# Tuning a nanobody against a Bacteroidota glycolipid-binding protein

The starting design is a nanobody that sets all three CDRs against a glycolipid-binding protein from Bacteroidota. Nothing here was measured: structures and binding effects alike are computed.

Target: MDPIIWKGILYHSLEYFNLIENRENYVVISKIIGSFENTAYFVSYQITIDKNWLVQNFTVEYEVNGKKSNLKGLKNGNSWNINDTDRPEFSDFKYIDISLTPFTNTLPINNLNLPEGQSSEINVIYINILEDKIIPVKQQYTKIGKSGYIYENIPKNFKAQISVDDSGLVENYPGLFEKVYYK

Starting nanobody: QVQLQESGGGLVQPGGSLRLSCAASGFIFELAIMSWVRQAPGEGREWVSGINNDGDVTDYADSVKGRFTIARDNVKNTLYLLMDSLKSDDTAVYYCAKKSGFYIPLSSLEKYSWGQGTQVTVSS

A model of the two together, with the target as the first chain:
Amino acid sequence: MDPIIWKGILYHSLEYFNLIENRENYVVISKIIGSFENTAYFVSYQITIDKNWLVQNFTVEYEVNGKKSNLKGLKNGNSWNINDTDRPEFSDFKYIDISLTPFTNTLPINNLNLPEGQSSEINVIYINILEDKIIPVKQQYTKIGKSGYIYENIPKNFKAQISVDDSGLVENYPGLFEKVYYK
Amino acid sequence: QVQLQESGGGLVQPGGSLRLSCAASGFIFELAIMSWVRQAPGEGREWVSGINNDGDVTDYADSVKGRFTIARDNVKNTLYLLMDSLKSDDTAVYYCAKKSGFYIPLSSLEKYSWGQGTQVTVSS
Repeated sequence: MDPIIWKGILYHSLEYFNLIENRENYVVISKIIGSFENTAYFVSYQITIDKNWLVQNFTVEYEVNGKKSNLKGLKNGNSWNINDTDRPEFSDFKYIDISLTPFTNTLPINNLNLPEGQSSEINVIYINILEDKIIPVKQQYTKIGKSGYIYENIPKNFKAQISVDDSGLVENYPGLFEKVYYK
Repeated sequence: QVQLQESGGGLVQPGGSLRLSCAASGFIFELAIMSWVRQAPGEGREWVSGINNDGDVTDYADSVKGRFTIARDNVKNTLYLLMDSLKSDDTAVYYCAKKSGFYIPLSSLEKYSWGQGTQVTVSS
């Protein structure tokens, strides 16, 4: 698959994203540079994903105003280990959400395979790059047409419409991200 | 840079009404969670009301429910507070506030950028 470039509108960023399809999984590799509110950042992530779009493991290397951090996540059955520490608050979680990229929205979009008009509330490992925090959160996705979704955080103080391509990769996330083509 | 400019305060008699406005710039307004917060003389800050980015989810402190209405205009980048049935206990400086985080309840005072405030005085 050809690489994707996402422009971060809110974050003044560019992301160079690659998805590699293997026989038994997908591997995504991406690099992001950007800035937000006097904060410059660099993010390099890799995620291994099964054919049902469920995360098997991830690494996220990031630098925020020169401070470097590294996350390694591994799913063991229904539990999660992050940086060699078991995280029982994430037991049975299926999804991650890396801030600063629209890619991780694709995970529930493709895995849930919602019928039009239907909603699902999900538990997500939220990786907040700029705040250097990893917390459990709840989100809701609602399918609105062939390629559109309503995303809501919980307690529902933020709502956005997301459009995706035929692979479930984000085309437009108004005000936050857009896919950029050469020509 | 976040800029929040409150207006519409003043002196009003009990039972009167005021409409506060907050002009916002320096950020993408329709992505922001917004609140009104007040501070009476000698008191700490009290959250008054909050509104989600889309404007369809609102919340109010118990002390103002049924009397105050929060609204936003995402075209004009303006936040409003309509205050009816004002009481002397409503006397305070009222601040427009922009929240920086997404997974924080509307009623939380955490992670706000603040305006300079507008004085509301309810006096007989």

Numbering is sequential along each chain, with no antibody scheme. In CDR1, I28 and L31 cover a hydrophobic patch around target L10. In CDR2, N53 rests on target F158, while D54 and D56 pair with target K159. CDR3 lays Y103 across the target's strands, and all three loops touch target N157. Each design mutates the parent, meaning the best design so far.

## 1. Y103D

Y103D is predicted to leave the binder about as potent as the parent, which stays. Tyrosine lies against target Y126, V137 and N153 and hydrogen-bonds to Q139 and Y151. Aspartate trades all that for a hydrogen bond to target N128. New contacts elsewhere, from binder I28 to target G175 and binder F102 to target L10, may compensate.

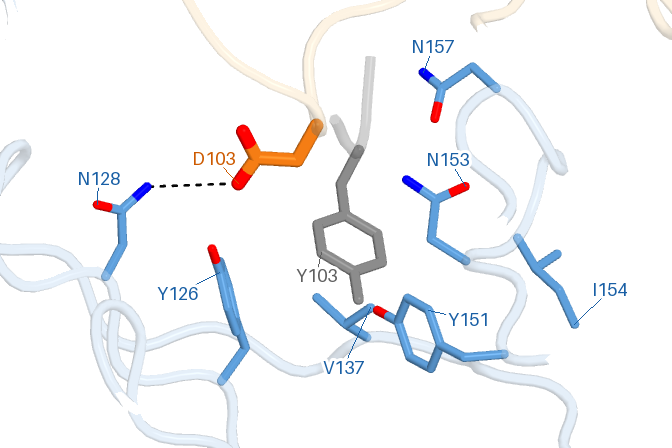
Y103D near target Y126, N128, V137 and N153, with the old side chain gray, the new one orange and target residues blue. These views use one predicted model apiece and draw its polar contacts as dashes; only those that persist from model to model count as bonds in the text.

## 2. D54S/L106F

After D54S/L106F, the binder is expected to gain affinity, and this design becomes the parent. Serine gives up the salt bridge to target K159, phenylalanine takes over leucine's contact with target N157, and binder F102 loses its backbone hydrogen bond to N157. These contacts don't explain the gain, and neither mutation can be credited alone.

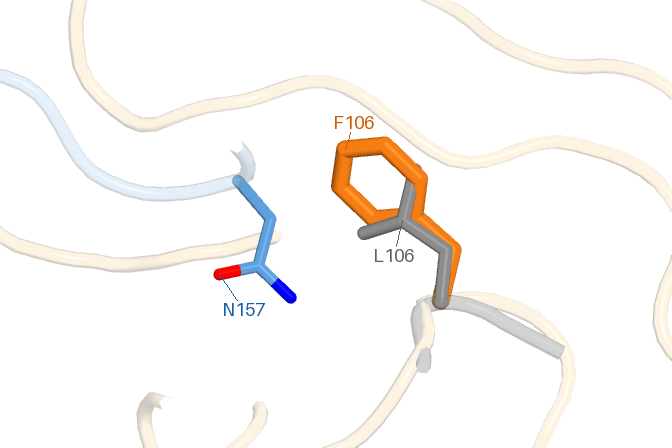
L106F beside target N157.

## 3. N53Q

Predicted binding under N53Q is severely impaired. The parent's asparagine sits against target F158 and hydrogen-bonds to the K159 backbone. With glutamine, the binding pose is uncertain. The amide is the same, so the extra methylene may be the problem.

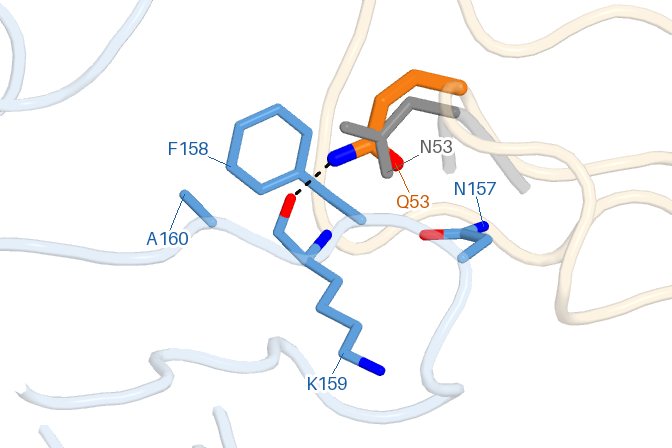
N53Q near target N157, F158 and K159.

## 4. I33L/P105N

I33L/P105N is predicted to make the binder less potent. Leucine still touches target N157, while asparagine loses proline's glancing contacts with target P155 and N157. Altered branching at 33 or a floppier CDR3 could be responsible.

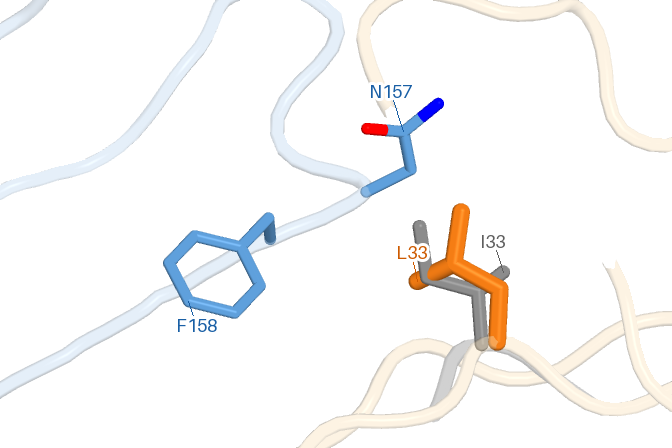
I33L beside target N157 and F158.

## 5. L31H

After L31H, the binder shows a computed loss in affinity. Leucine nestles among target L10, F158, G175 and L176. Histidine keeps only G175 and adds a hydrogen bond to the target's P174 backbone, apparently a poor trade for the hydrophobic packing.

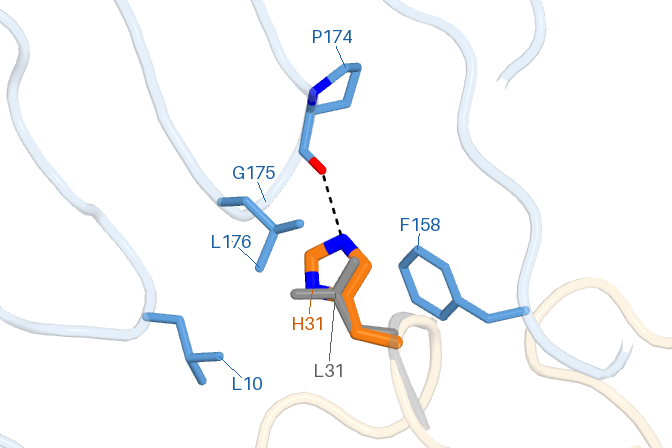
L31H among target L10, F158, P174, G175 and L176.

## 6. V57N

Modelled binding improves under V57N, which is carried forward. Valine only grazes target K156, whereas asparagine hydrogen-bonds to its backbone. A polar amide seems to make use of a main-chain group that valine cannot satisfy.

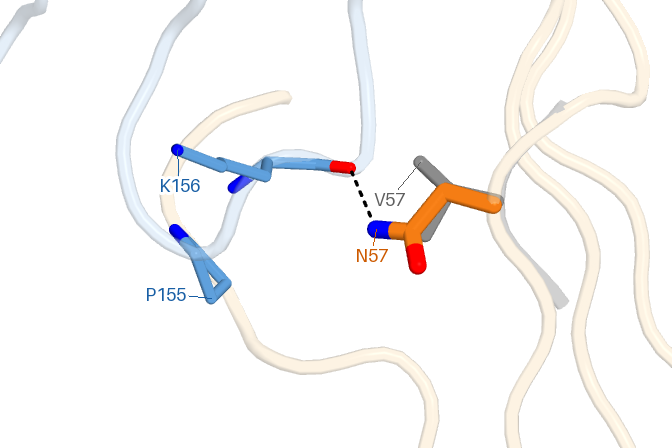
V57N beside target P155 and K156.

## 7. I33A

I33A is predicted to render the binder more potent and joins the parent. Alanine still touches target N157, and binder N53 gains a backbone-to-backbone hydrogen bond with that residue. Trimming the side chain plausibly lets the two main chains settle closer.

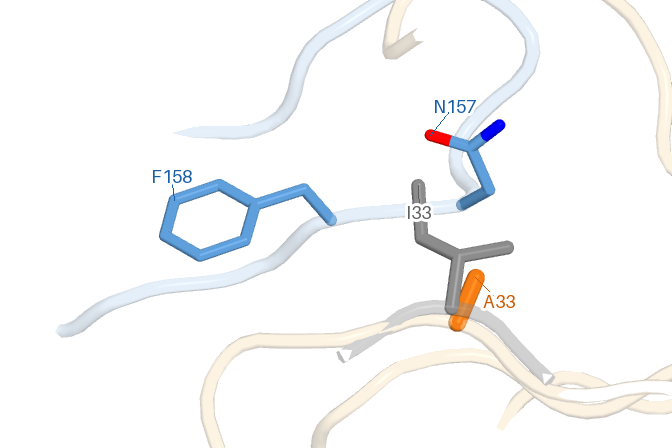
I33A next to target N157 and F158.

## 8. L31V/F106Y

After L31V/F106Y, expect a large loss in affinity. The shorter valine retains target G175 and L176 but no longer reaches L10 or F158. Tyrosine leaves target N157 and merely brushes P155. Binder N53 also loses its backbone bond to target N157, and binder P105 its packing against target P155. Either mutation could drive the drop.

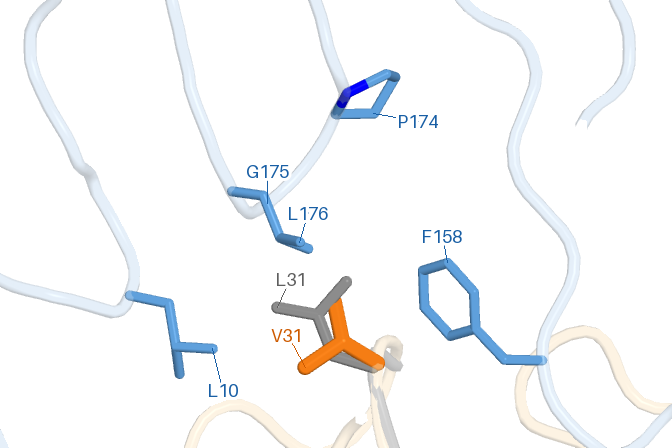
L31V among target L10, F158, G175 and L176.

## 9. A33T

Binding under A33T is predicted to suffer. Threonine keeps the contact with target N157 and adds a hydrogen bond to its backbone, but binder N53 loses its own backbone bond there. As with isoleucine, a branched side chain may hold the chains apart.

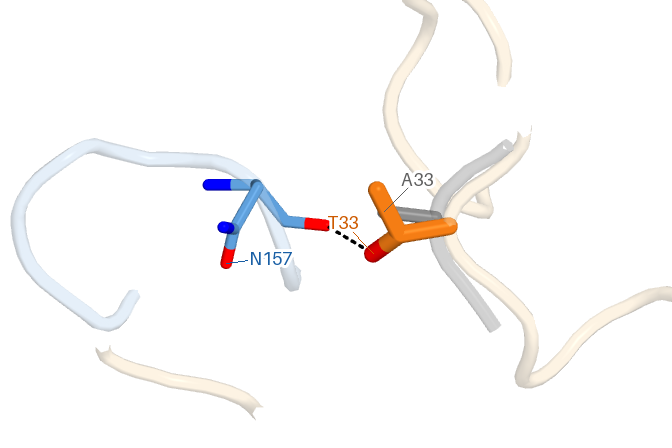
A33T beside target N157.

## 10. N53Q

N53Q, now on a parent carrying A33 and N57, is predicted to make the binder far less potent. Glutamine contacts target F158 and K159 and keeps the hydrogen bond to the K159 backbone. However, the main-chain bond to target N157 disappears, and binder L31 comes off target F158. The longer side chain seems to fit only by displacing its surroundings.

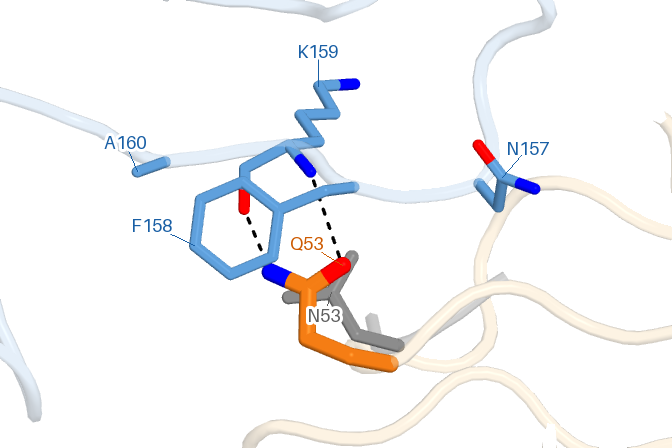
N53Q alongside target N157, F158, K159 and A160.

## 11. I28R/S54M

After I28R/S54M, the binder shows a predicted gain in affinity, and both mutations are kept. Arginine rests on target L10 as isoleucine did, while methionine lies against target K159, which serine hardly reached. Covering the lysine's aliphatic stem could help, although the two effects aren't separated.

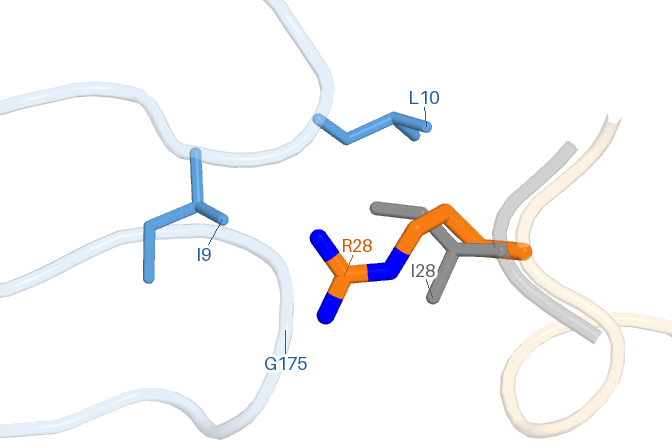
I28R near target I9, L10 and G175.

## 12. A33G

Computed binding is preserved under A33G, and the parent keeps alanine. Without the methyl group, contact with target N157 becomes marginal. That suggests leaving room here matters more than the packing itself.

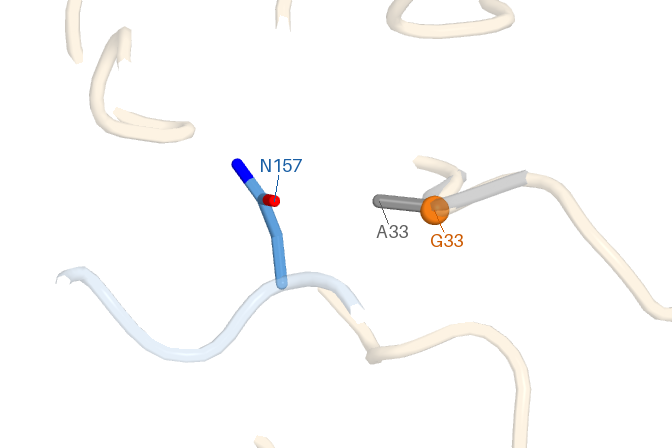
A33G beside target N157.

## 13. N53W

N53W is expected to render the binder much less potent. Asparagine bonds to the backbone of target N157 and K159 while touching F158, and the tryptophan design cannot be placed reliably. An indole is probably too bulky for so close an approach.

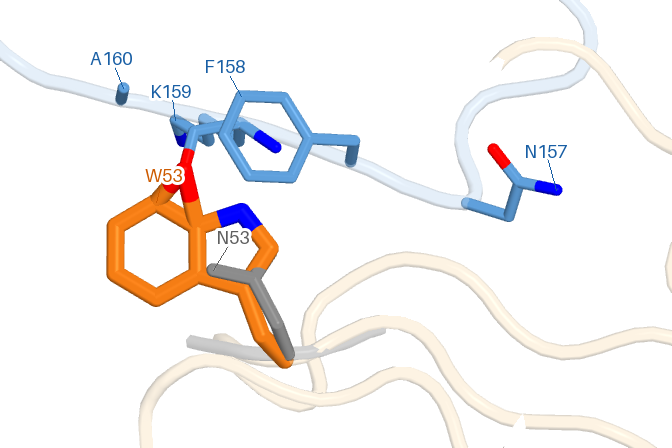
N53W near target N157, F158 and K159.

## 14. E110D

After E110D, predicted affinity is level with the parent, which stays. Neither acid makes a lasting contact with the target, so shortening this CDR3 side chain while keeping its charge presumably changes little.

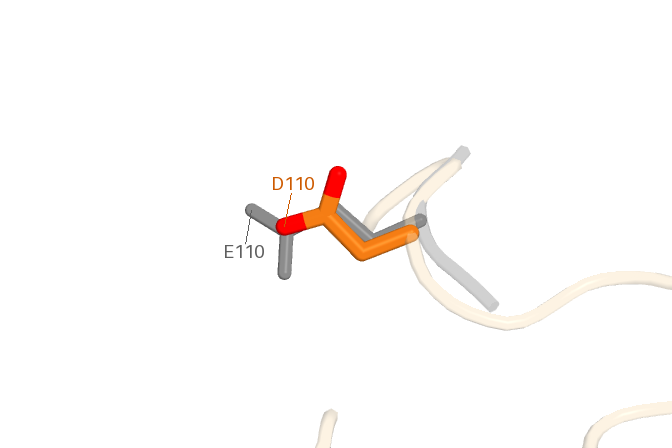
E110D, with no target residue close enough to draw.

## 15. L31F/N57E

Modelled binding is impaired under L31F/N57E. Phenylalanine touches the same target residues as leucine. Glutamate loses the hydrogen bond to the target's K156 backbone and brings negative charge near target E152. That makes N57E a plausible culprit, but crowding at 31 can't be excluded.

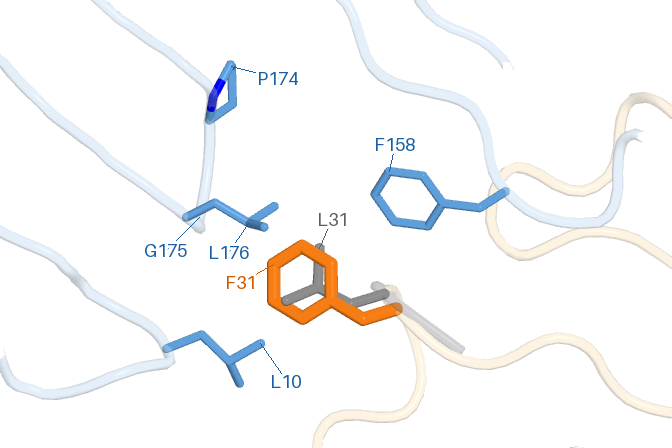
L31F among target L10, F158, G175 and L176.

## 16. K99R/F106L

K99R/F106L is predicted to leave potency about equal, and neither mutation is adopted. Arginine skims target N157 as lysine did, and leucine sits against it as phenylalanine did. Position 106 appears to accept either hydrophobe, unless the two mutations offset each other.

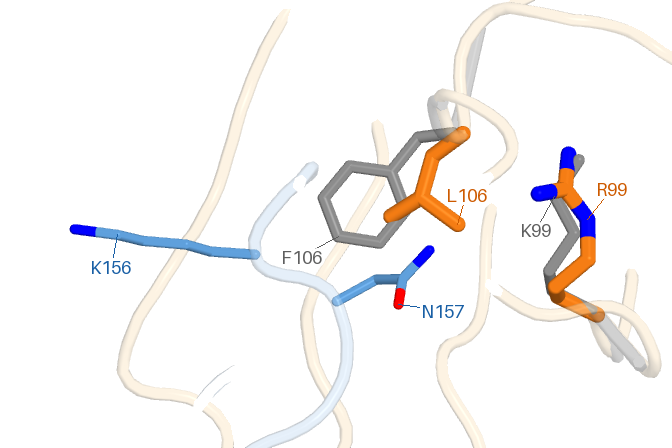
F106L and K99R near target K156 and N157.

## 17. R28L/N53R

After R28L/N53R, the binder shows a steep predicted loss in affinity. In the parent, R28 touches target L10 and N53 holds the target's N157 to K159 stretch. The mutant has no dependable pose to compare. The result fits the other enlargements at 53, though R28L may contribute.

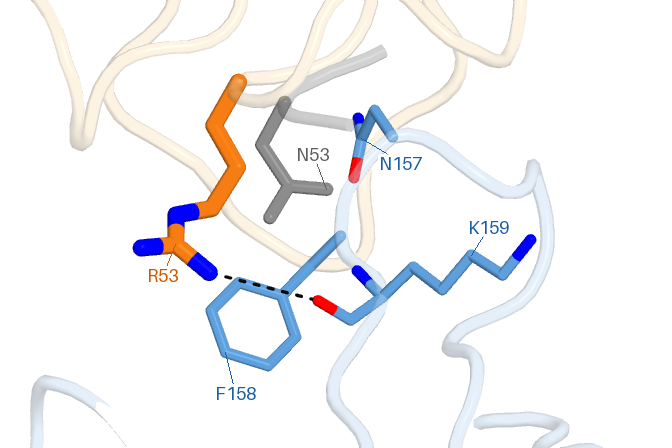
N53R near target N157, F158 and K159.

## The best design and what the target wants

Design 11 is the overall best, with far better predicted binding than the start. It carries I28R/I33A/D54M/V57N/L106F.

Final nanobody: QVQLQESGGGLVQPGGSLRLSCAASGFRFELAAMSWVRQAPGEGREWVSGINNMGDNTDYADSVKGRFTIARDNVKNTLYLLMDSLKSDDTAVYYCAKKSGFYIPFSSLEKYSWGQGTQVTVSS

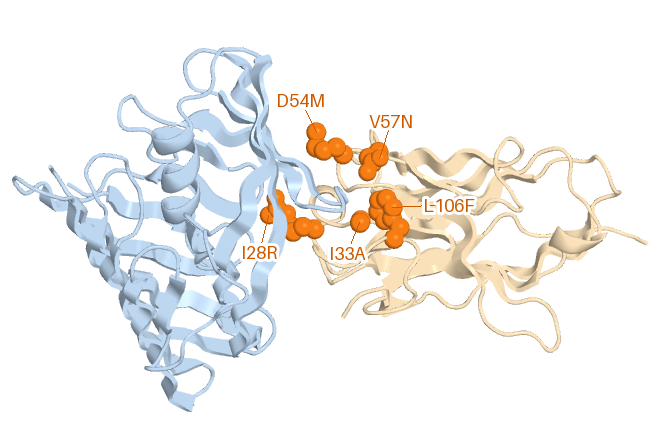
The final complex, with the target pale blue, the binder pale orange and side chains that differ from the start as orange spheres.

The predictions favor a binder that hugs the target's backbone from K156 to K159. Binder N53 is central, bonding to the main chain on both sides of target F158. A small residue at 33, alanine or glycine, seems to give it room, and asparagine at 57 extends the hydrogen bonding to target K156. In CDR3, the backbones of F102 and I104 also bond to target N157 in the final design.

On the target patch formed by L10, F158, G175 and L176, the favored binder residue is L31. Arginine at 28 and methionine at 54 are favored as a pair, with binder D56 keeping a salt bridge to target K159. Phenylalanine or leucine appears to serve at 106. Binder Y103 makes broad contact, yet aspartate does about as well on the starting design.

The predictions argue against enlarging binder N53, putting branched side chains at 33, or trading L31's packing for a polar contact. More tentatively, since these come from double mutants, they disfavor shortening L31, replacing P105, and placing an acid at 57 near target E152.